A lone lysine stands out on this target's surface. Long, flexible and positively charged, it sits in a loop near a proline, and its charge can in principle attract acidic partners. Nearby are an aspartate, which offers the opposite charge, and a greasy patch of valine and proline. The target is a VOC family protein from Shewanella, and the binder is a 74-residue helical miniprotein.

Target sequence: MKLNLLGLDHIVLLCADVGVMEHFYVEVLGCSVARRTESLLQLRAGTALIDLKPATFLPAQSRLDHFCLQYQPVAEQALLAHLDAHKVPRGEFESRFGAQGQGLSLYIQDPEGNRIELKPSSGA
Starting binder sequence: DEEKKELIRKKMRKLRKKYPKLLQSVKLYIKSYFEDPNSTLEDLIKGLEIFKRIFGKLNKNFKKEVKKLIKEVR

This is the structural model for those sequences.
């Protein structure tokens, strides 16, 4: 018997403020709302979900260093201008290895400090 | 608006010193909103509102201090 994983289905982020986080993931990163309940907001990022779950306790440091989101390629300068217009902290594009191999990627942060890597898909 | 921007920046430096563990994860957001010379007063107030919402739920004293500052500069 060999388990054959097909990919990440979703992740769950604990949020101090779901509304601030929703605005970021929807308006800045372009996620769409997949499902909204009283206890959970589920956002769609391609084939996966990013769940925003309200919490009253947040640890000072996460054991998750970052996660990476693939995006449909756009001009690097256009992406940087978009992030800067929204006051999103970001680094510079640097070569990094990911699921589709070596390529340029960019670190950013969401408003609650989660570290996100943005890497353009190489499969076009 | 420069006087109000400097008041906000001065207070934010004090808040970072007073609440270092609370604000540790968003050091770069603090720099992006408050330490960028191109930030407008509106940008600074937006940053204060965001941090009040996020960290006000985690620390009541921080919430009170930020609420007072917003009121003082509006």
């Amino acid at each position: 018997m060999k388990l054959n994983l097909l990919g990440l289905d979703h992740i769950v982020l604990l949020c101090a403020d779901v509304g601030v986080m929703e605005h970021f993931y929807v308006e800045v990163l372009g996620c769409s709302v997949a499902r909204r309940t009283e206890s959970l907001l589920q956002l769609r990022a391609g084939t996966a979900l990013i769940d925003l779950k309200p919490a009253t306790f947040l640890p000072a440091q996460s054991r998750l260093d970052h996660f990476c989101l693939q995006y449909q390629p756009v001009a690097e300068q256009a992406l940087l201008a978009h992030l800067d217009a929204h006051k999103v902290p970001r680094g510079e594009f640097e070569s990094r290895f990911g699921a589709q191999g070596q390529g340029l990627s960019l670190y950013i942060q969401d408003p609650e400090g989660n570290r996100i890597e943005l890497k353009p898909s190489s499969g076009a | 608006d420069e006087e109000k921007k400097e008041l906000i920046r001065k207070k934010m430096r004090k808040l970072r010193k007073k609440y270092p563990k609370l604000l540790q994860s968003v050091k770069l957001y603090i720099k992006s909103y408050f330490e960028d010379p191109n930030s407008t007063l509106e940008d600074l107030i937006k940053g204060l509102e965001i941090f009040k919402r996020i960290f006000g739920k985690l620390n009541k004293n921080f919430k009170k201090e930020v609420k007072k500052l917003i009121k003082e500069v509006r």

The lysine is target Lys87. In the starting design, binder residues Ser32, Tyr33, Asp36, Ser39 and Asp43 gather around it, while binder Arg53 and Lys57 face target Asp17. This design is the first reference, and a mutant replaces it only if it is predicted to bind better. Every structure here is a computed model, and whether each change helps or hurts binding is also a computed prediction, not a laboratory result.

## Ser32Met + Lys57Arg

Problem: Could Ser32Met + Lys57Arg, on helices 3 and 4 of the binder, boost its avidity for the target?

Solution: No, the pair is predicted to weaken binding by a large margin, so the reference stays. Ser32 rests against target Lys87, and Lys57 pairs with target Asp17 while hydrogen-bonding to the backbone of Ala16. The model finds no reliable placement for the mutant. Arginine keeps the positive charge, so charge loss isn't the cause; the bulkier methionine may crowd Lys87, but the two mutations aren't separated.

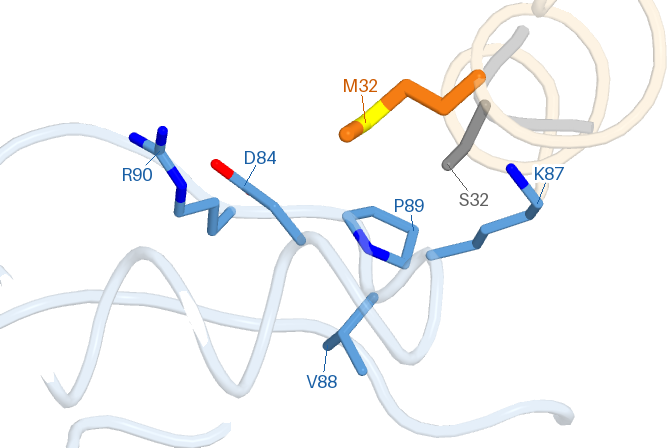
Ser32Met near target Lys87, Val88 and Pro89, with the old side chain in gray, the new one in orange and the target's residues in blue. Only one of the repeated predictions is pictured each time, with dashes for its possible hydrogen bonds; the discussion ignores those that don't recur across predictions.

## Leu28Met + Ser32Pro

Problem: Does the Leu28Met + Ser32Pro variant, with both changes on helix 3, still hold onto the target as well as before?

Solution: No, it is expected to hold on far less well, and the reference is unchanged. Leu28 packs on target Pro89 and Gln109, and Ser32 on Lys87. With both replaced, the predicted complex is no longer trustworthy. Proline is a poor fit inside a helix, so it may disturb the surface that carries both residues, though the share of each mutation is unknown.

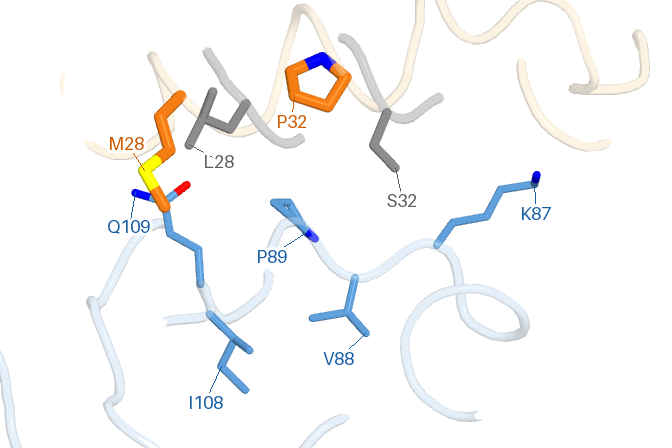
Leu28Met and Ser32Pro beside target Lys87, Pro89 and Gln109.

## Asp36Glu + Ile50Arg

Problem: Asp36Glu in a loop plus Ile50Arg on helix 4: keep or toss, binding-wise?

Solution: Toss; binding is predicted to worsen greatly, and the reference holds. Asp36 forms a salt bridge with target Lys87, while Ile50 only grazes Val20. The mutant has no dependable modelled pose. Glutamate preserves the negative charge, whereas arginine puts a charge next to a greasy valine, which is a plausible but unisolated cause.

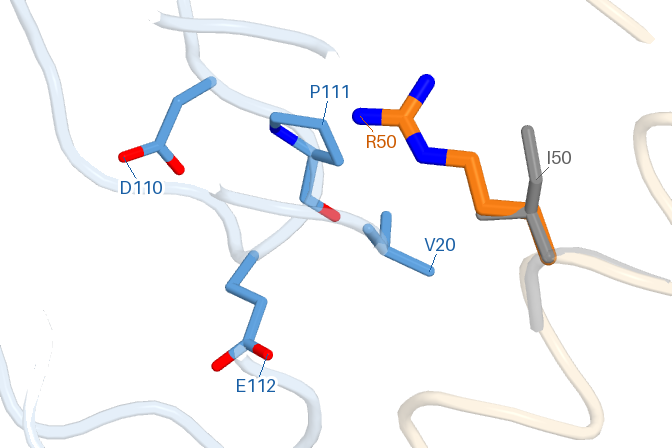
Ile50Arg laid onto the earlier design's pose, near target Val20, Pro111 and Glu112.

## Leu28Phe + Tyr29His

Problem: Where does the Leu28Phe + Tyr29His variant, altered at two neighbors on helix 3, land relative to the running best?

Solution: Far below it, by prediction, so the reference remains. Tyr29 is the binder's broadest contact: it packs on target Val88, Pro89, Gln109, Asp110 and Pro111, and its side chain hydrogen-bonds to the backbone of Gln109. Leu28 adds packing on Pro89 and Gln109. No confident arrangement survives the double change. Histidine is smaller than tyrosine and may cover less of this surface, but phenylalanine could equally be to blame.

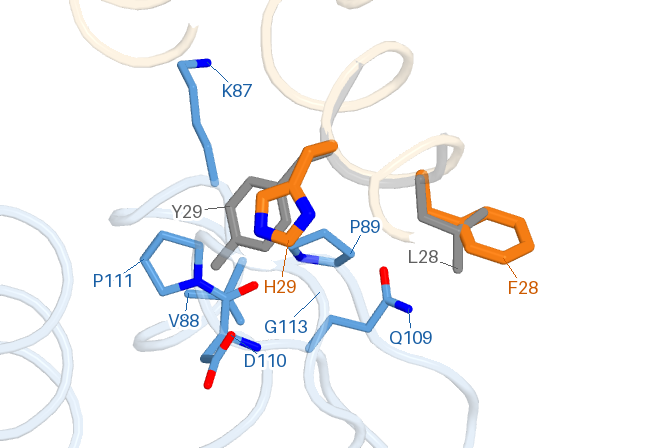
Leu28Phe and Tyr29His against target Val88, Pro89, Gln109, Asp110 and Pro111.

## Tyr33Val + Leu58Glu

Problem: If Tyr33Val + Leu58Glu were the only difference from the running best, would binding remain the same?

Solution: No, it would be expected to decrease sharply, and the reference is kept. On helix 3, Tyr33 lies against target Lys87; on helix 4, Leu58 packs on target Ala16. The mutant's modelled pose can't be relied on. Valine gives up the aromatic ring, and glutamate brings a charge to a nonpolar contact. Either could matter, and this test can't tell them apart.

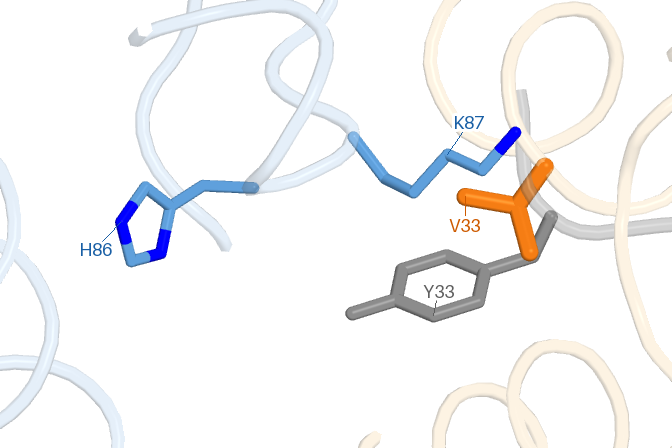
Tyr33Val beside target His86 and Lys87.

## Val26Thr

Problem: Tell me if Val26Thr, in the loop before helix 3, compromises binding.

Solution: Yes, binding is predicted to be badly compromised, and the reference stands. Val26 packs on target Glu112, and the model loses its confident pose once threonine takes over. The two side chains are similar in size, so the added polarity is the obvious suspect. Still, one modest contact hardly explains so large a drop.

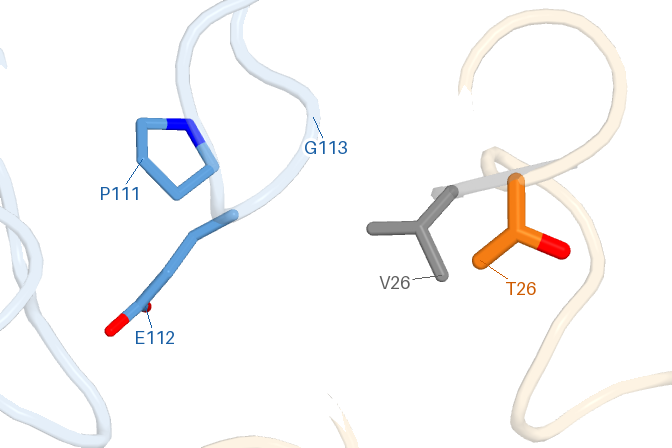
Val26Thr near target Pro111, Glu112 and Gly113.

## Ser39Ala + Asp43Asn

Problem: Could Ser39Ala + Asp43Asn, in a loop and on helix 4, boost the avidity of the binder for the target?

Solution: No, the pair is predicted to weaken binding substantially, leaving the reference in place. Both residues serve target Lys87: Ser39 through a hydrogen bond, Asp43 through packing and a salt bridge. The mutant yields no settled pose. Alanine can't replace the serine's side-chain polarity, and asparagine lacks aspartate's charge, so poorer pairing with the lysine is a reasonable inference for the two together.

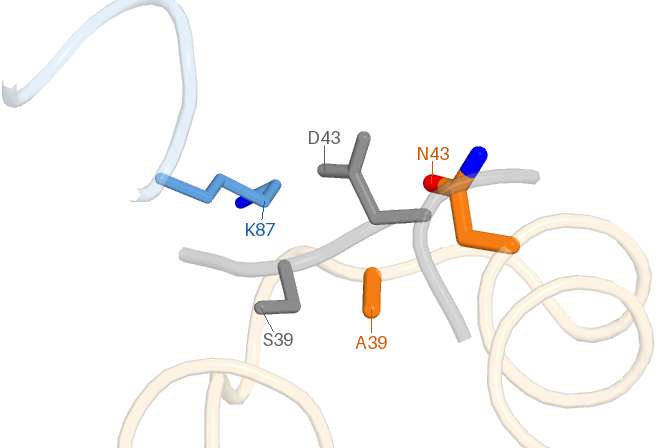
Ser39Ala and Asp43Asn around target Lys87.

## Arg53Met + Lys57Ile

Problem: Does the Arg53Met + Lys57Ile variant, with two basic residues of helix 4 replaced, still hold onto the target as well as before?

Solution: No, it is predicted to hold on much less well, and the reference doesn't move. Arg53 packs on target Val20 and forms a salt bridge with target Asp17, which Lys57 also engages. With both positive charges gone, the modelled pose becomes unreliable. Asp17 probably loses its charge partners, though the mutant doesn't show which one matters more.

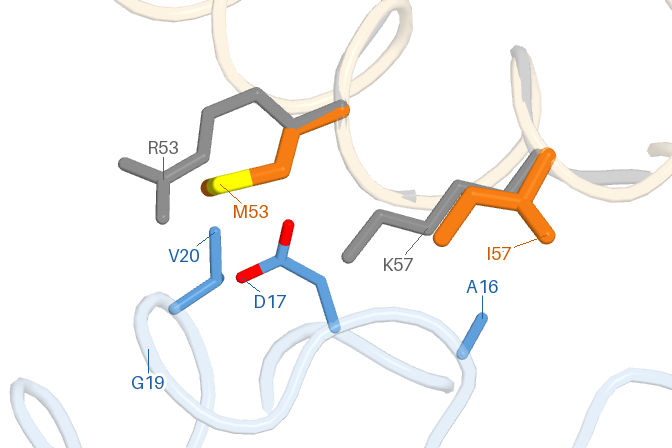
Arg53Met and Lys57Ile laid onto the earlier design's pose, near target Ala16, Asp17 and Val20.

## Met12Tyr + Ile54Arg

Problem: Met12Tyr on helix 1 plus Ile54Arg on helix 4: keep or toss, binding-wise?

Solution: Toss; binding is predicted to worsen greatly, so the reference carries on. Met12 has no steady contact with the target, but Ile54 packs on target Val20, Pro111 and Glu112. The model can't place the mutant with confidence. A charged arginine suits the greasy part of that surface poorly, which may explain the loss, although Met12Tyr isn't ruled out.

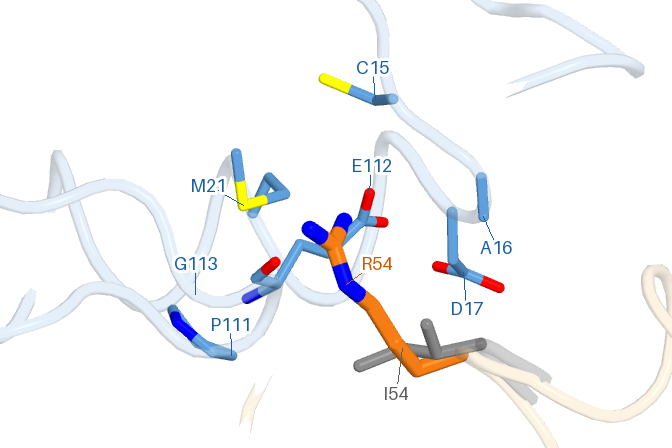
Ile54Arg laid onto the earlier design's pose, near target Ala16, Asp17, Pro111 and Glu112.

## Leu28Ala + Leu58Tyr

Problem: Where does the Leu28Ala + Leu58Tyr variant, trimmed on helix 3 and enlarged on helix 4, land relative to the running best?

Solution: Above it, by prediction, and it becomes the new reference. Ala28 still packs on target Pro89 but gives up Gln109. Tyr58 keeps target Ala16 and adds the target's own Phe57 and Leu58. Elsewhere, binder Phe55 now packs on target Leu58 and binder Ser25 hydrogen-bonds to the backbone of target Glu112, while the salt bridges from Asp43 and Lys57 disappear. The larger aromatic surface may help, but the pair shares the credit.

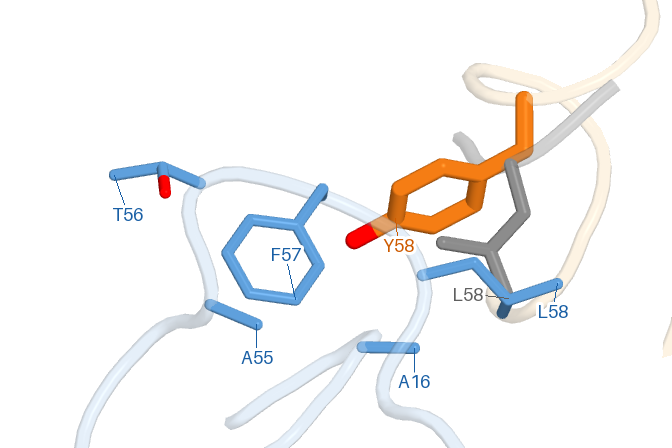
Leu58Tyr beside target Ala16, Phe57 and Leu58.

## Tyr58Ser

Problem: If Tyr58Ser, on helix 4, were the only difference from the running best, would binding remain the same?

Solution: No, it would be expected to increase, and this mutant is the new reference. That is surprising, because Ser58 has no steady contact where Tyr58 touched target Ala16, Phe57 and Leu58. Contacts from binder Ser25 and Val26 to target Glu112 also go, as does a hydrogen bond from binder Ser32 to the backbone of target Lys87. The contacts don't explain the gain. They do suggest that the tyrosine's extra packing wasn't needed.

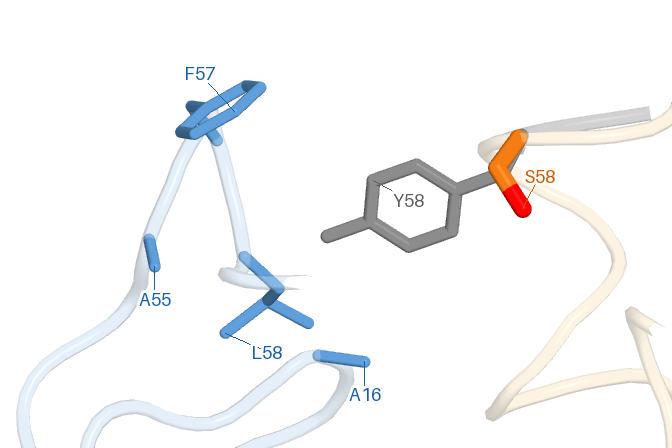
Tyr58Ser near target Ala16, Phe57 and Leu58.

## Tyr29Ala + Arg53Glu

Problem: Tell me if Tyr29Ala + Arg53Glu, on helices 3 and 4, compromises binding.

Solution: Yes, binding is predicted to be severely compromised, and the reference stays put. Tyr29 covers target Pro89, Gln109, Asp110 and Pro111, while Arg53 pairs with target Asp17. The mutant has no convincing pose. Alanine removes most of a large side chain, and glutamate sets a negative charge facing another. Both look harmful on paper, but the pair can't apportion the damage.

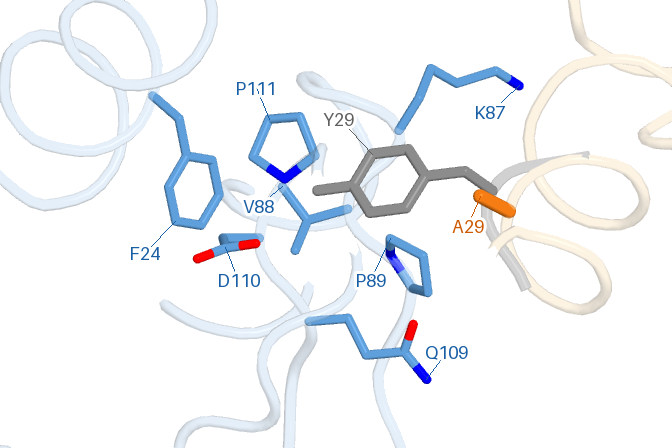
Tyr29Ala laid onto the earlier design's pose, near target Pro89, Gln109, Asp110 and Pro111.

## Arg53Glu

Problem: Could Arg53Glu alone, on helix 4, boost the avidity of the binder for the target?

Solution: No, it is predicted to weaken binding by a large margin, and the reference is retained. Arg53 packs on target Asp17 and Val20 and forms a salt bridge with Asp17. The single mutation is enough to cost the model its confident pose. Glutamate probably repels Asp17. The result also means that Arg53Glu could account for the previous mutant's predicted failure by itself, leaving the effect of Tyr29Ala open.

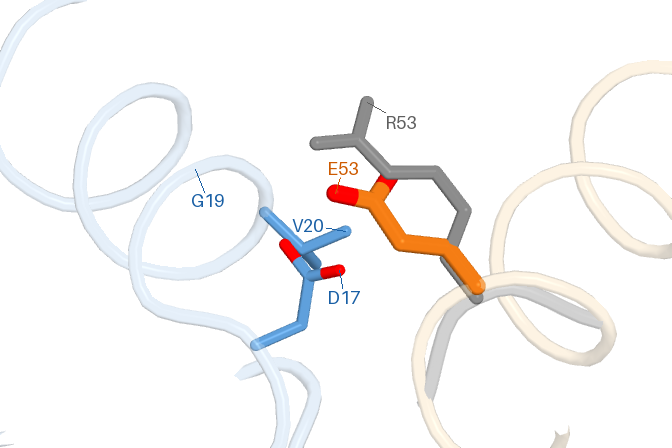
Arg53Glu laid onto the earlier design's pose, near target Asp17, Gly19 and Val20.

## Ala28Ile + Asp36Asn

Problem: Does the Ala28Ile + Asp36Asn variant, changed on helix 3 and in the loop after it, still hold onto the target as well as before?

Solution: No, it is predicted to hold on far less well, so the reference is unchanged. Ala28 packs on target Pro89, and Asp36 forms a salt bridge with target Lys87. The mutant isn't placed reliably. Asparagine has no charge to offer the lysine, which may contribute, but the bulkier isoleucine arrives at the same time and the two effects can't be split.

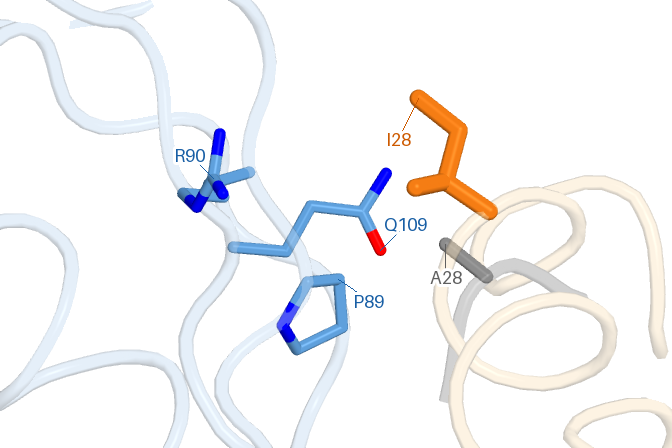
Ala28Ile near target Pro89, Arg90 and Gln109.

## Arg53His

Problem: Arg53His, on helix 4: keep or toss, binding-wise?

Solution: Toss; binding is predicted to worsen, though less drastically than with Arg53Glu, and the reference remains. This time the pose holds. His53 still packs on target Val20 but loses both the packing and the salt bridge with target Asp17. Binder Ser32 gains a hydrogen bond to the backbone of target Lys87, which evidently doesn't compensate. The lost charge pairing is the likely reason.

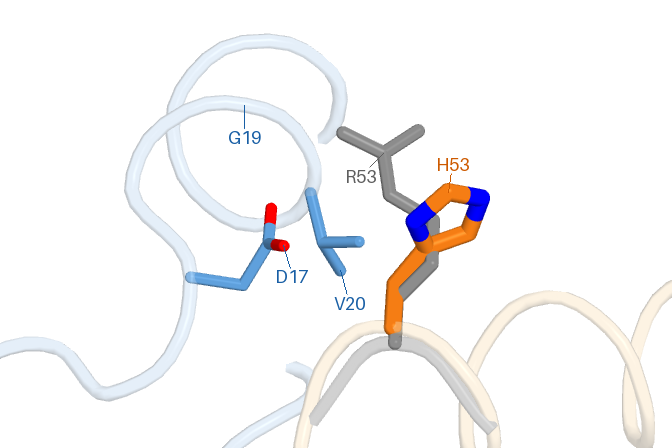
Arg53His near target Asp17, Gly19 and Val20.

## Ile50Phe + Lys57Met

Problem: Where does the Ile50Phe + Lys57Met variant, with two changes on helix 4, land relative to the running best?

Solution: Far below it, by prediction, and the reference doesn't change. Both original residues touch the target only lightly, Ile50 at Val20 and Lys57 at Ala16 and Asp17. Even so, the mutant has no dependable pose. Phenylalanine may be too bulky here, and methionine drops a positive charge near Asp17, but such light contacts don't fully explain the size of the fall.

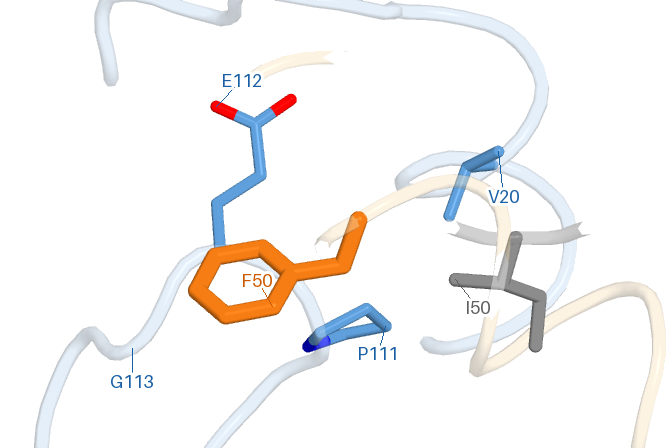
Ile50Phe laid onto the earlier design's pose, near target Val20, Pro111 and Glu112.

## Leu44Met + Ile50Met

Problem: If Leu44Met + Ile50Met, both on helix 4, were the only difference from the running best, would binding remain the same?

Solution: No, it would be expected to increase, and the mutant becomes the reference. Binder residue 44 has no steady target contact before or after. Met50, however, packs on target Val20 and Pro111, where Ile50 barely reached Val20. Binder Tyr29 regains target Val88, and binder Ser32 hydrogen-bonds to the backbone of target Lys87, while Asp43 stops packing on that lysine. Methionine's long, nonpolar side chain plausibly suits the greasy patch, though Leu44Met can't be excluded as a contributor.

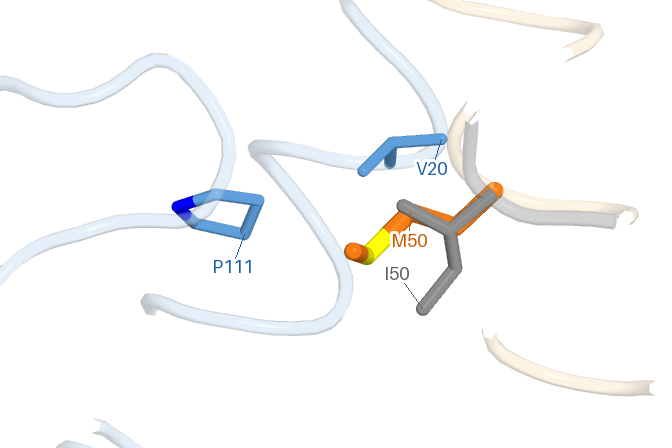
Ile50Met packed near target Val20 and Pro111.

## Tyr33His

Problem: Tell me if Tyr33His, on helix 3, compromises binding.

Solution: No, binding is predicted to stay about the same, and with no clear gain the reference is kept. His33 packs on target Lys87 just as Tyr33 does. Binder Asp43 packs on the lysine again, while Tyr29 loses target Val88. Both side chains are aromatic, which may be why the exchange is tolerated.

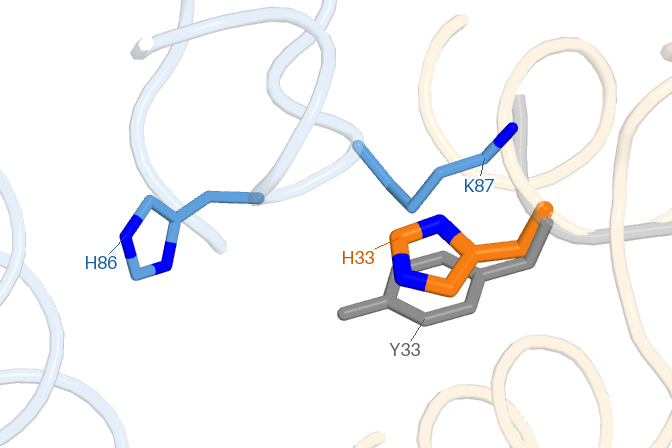
Tyr33His beside target His86 and Lys87.

## The design that stands

The overall best is the Leu44Met + Ile50Met mutant. It differs from the starting design by Leu28Ala, Leu44Met, Ile50Met and Leu58Ser, and it is predicted to bind far better.

Final binder sequence: DEEKKELIRKKMRKLRKKYPKLLQSVKAYIKSYFEDPNSTLEDMIKGLEMFKRIFGKSNKNFKKEVKKLIKEVR

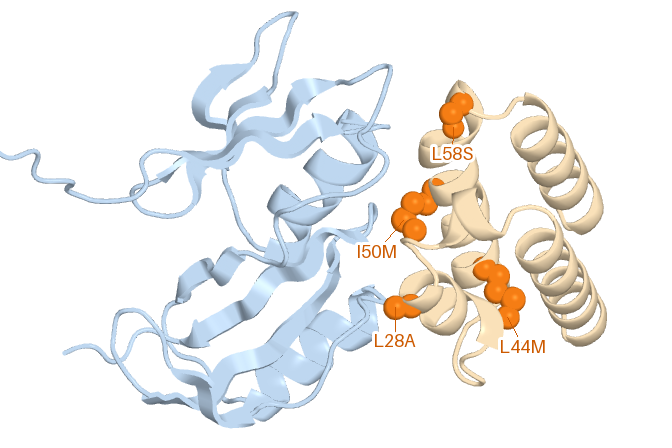
The whole final complex, with the target in pale blue, the binder in pale orange and the side chains that differ from the start as orange spheres.

## What this target wants from a binder

The clearest lesson is at binder position 53. The predictions favor arginine facing target Asp17: glutamate alone is sharply worse and histidine alone is worse, while methionine fares badly alongside a second change. Keep a positive charge here, and avoid a negative one.

Around target Lys87, the predictions favor an aromatic residue at 33, where tyrosine and histidine come out about level. Asp36 and Ser39 also keep their contacts with the lysine in the best design. Their replacements fared badly only in pairs, so their individual worth is unproven.

Tyr29 spans target Val88 through Pro111 and looks like a residue to keep, though its mutations were never tested cleanly. At 28, alanine appears in the best design, while methionine, phenylalanine and isoleucine all did poorly in company.

Against target Val20 and Pro111, the predictions favor nonpolar side chains: methionine at 50 and isoleucine at 54. Arginine at either position, and phenylalanine at 50, came out badly in pairs.

Two positions call for humility. Val26 is best left alone, since threonine by itself is predicted to be very costly for reasons the contacts don't make clear. At 58, serine is favored over tyrosine despite touching nothing steadily, a reminder that more contact doesn't always mean better predicted binding.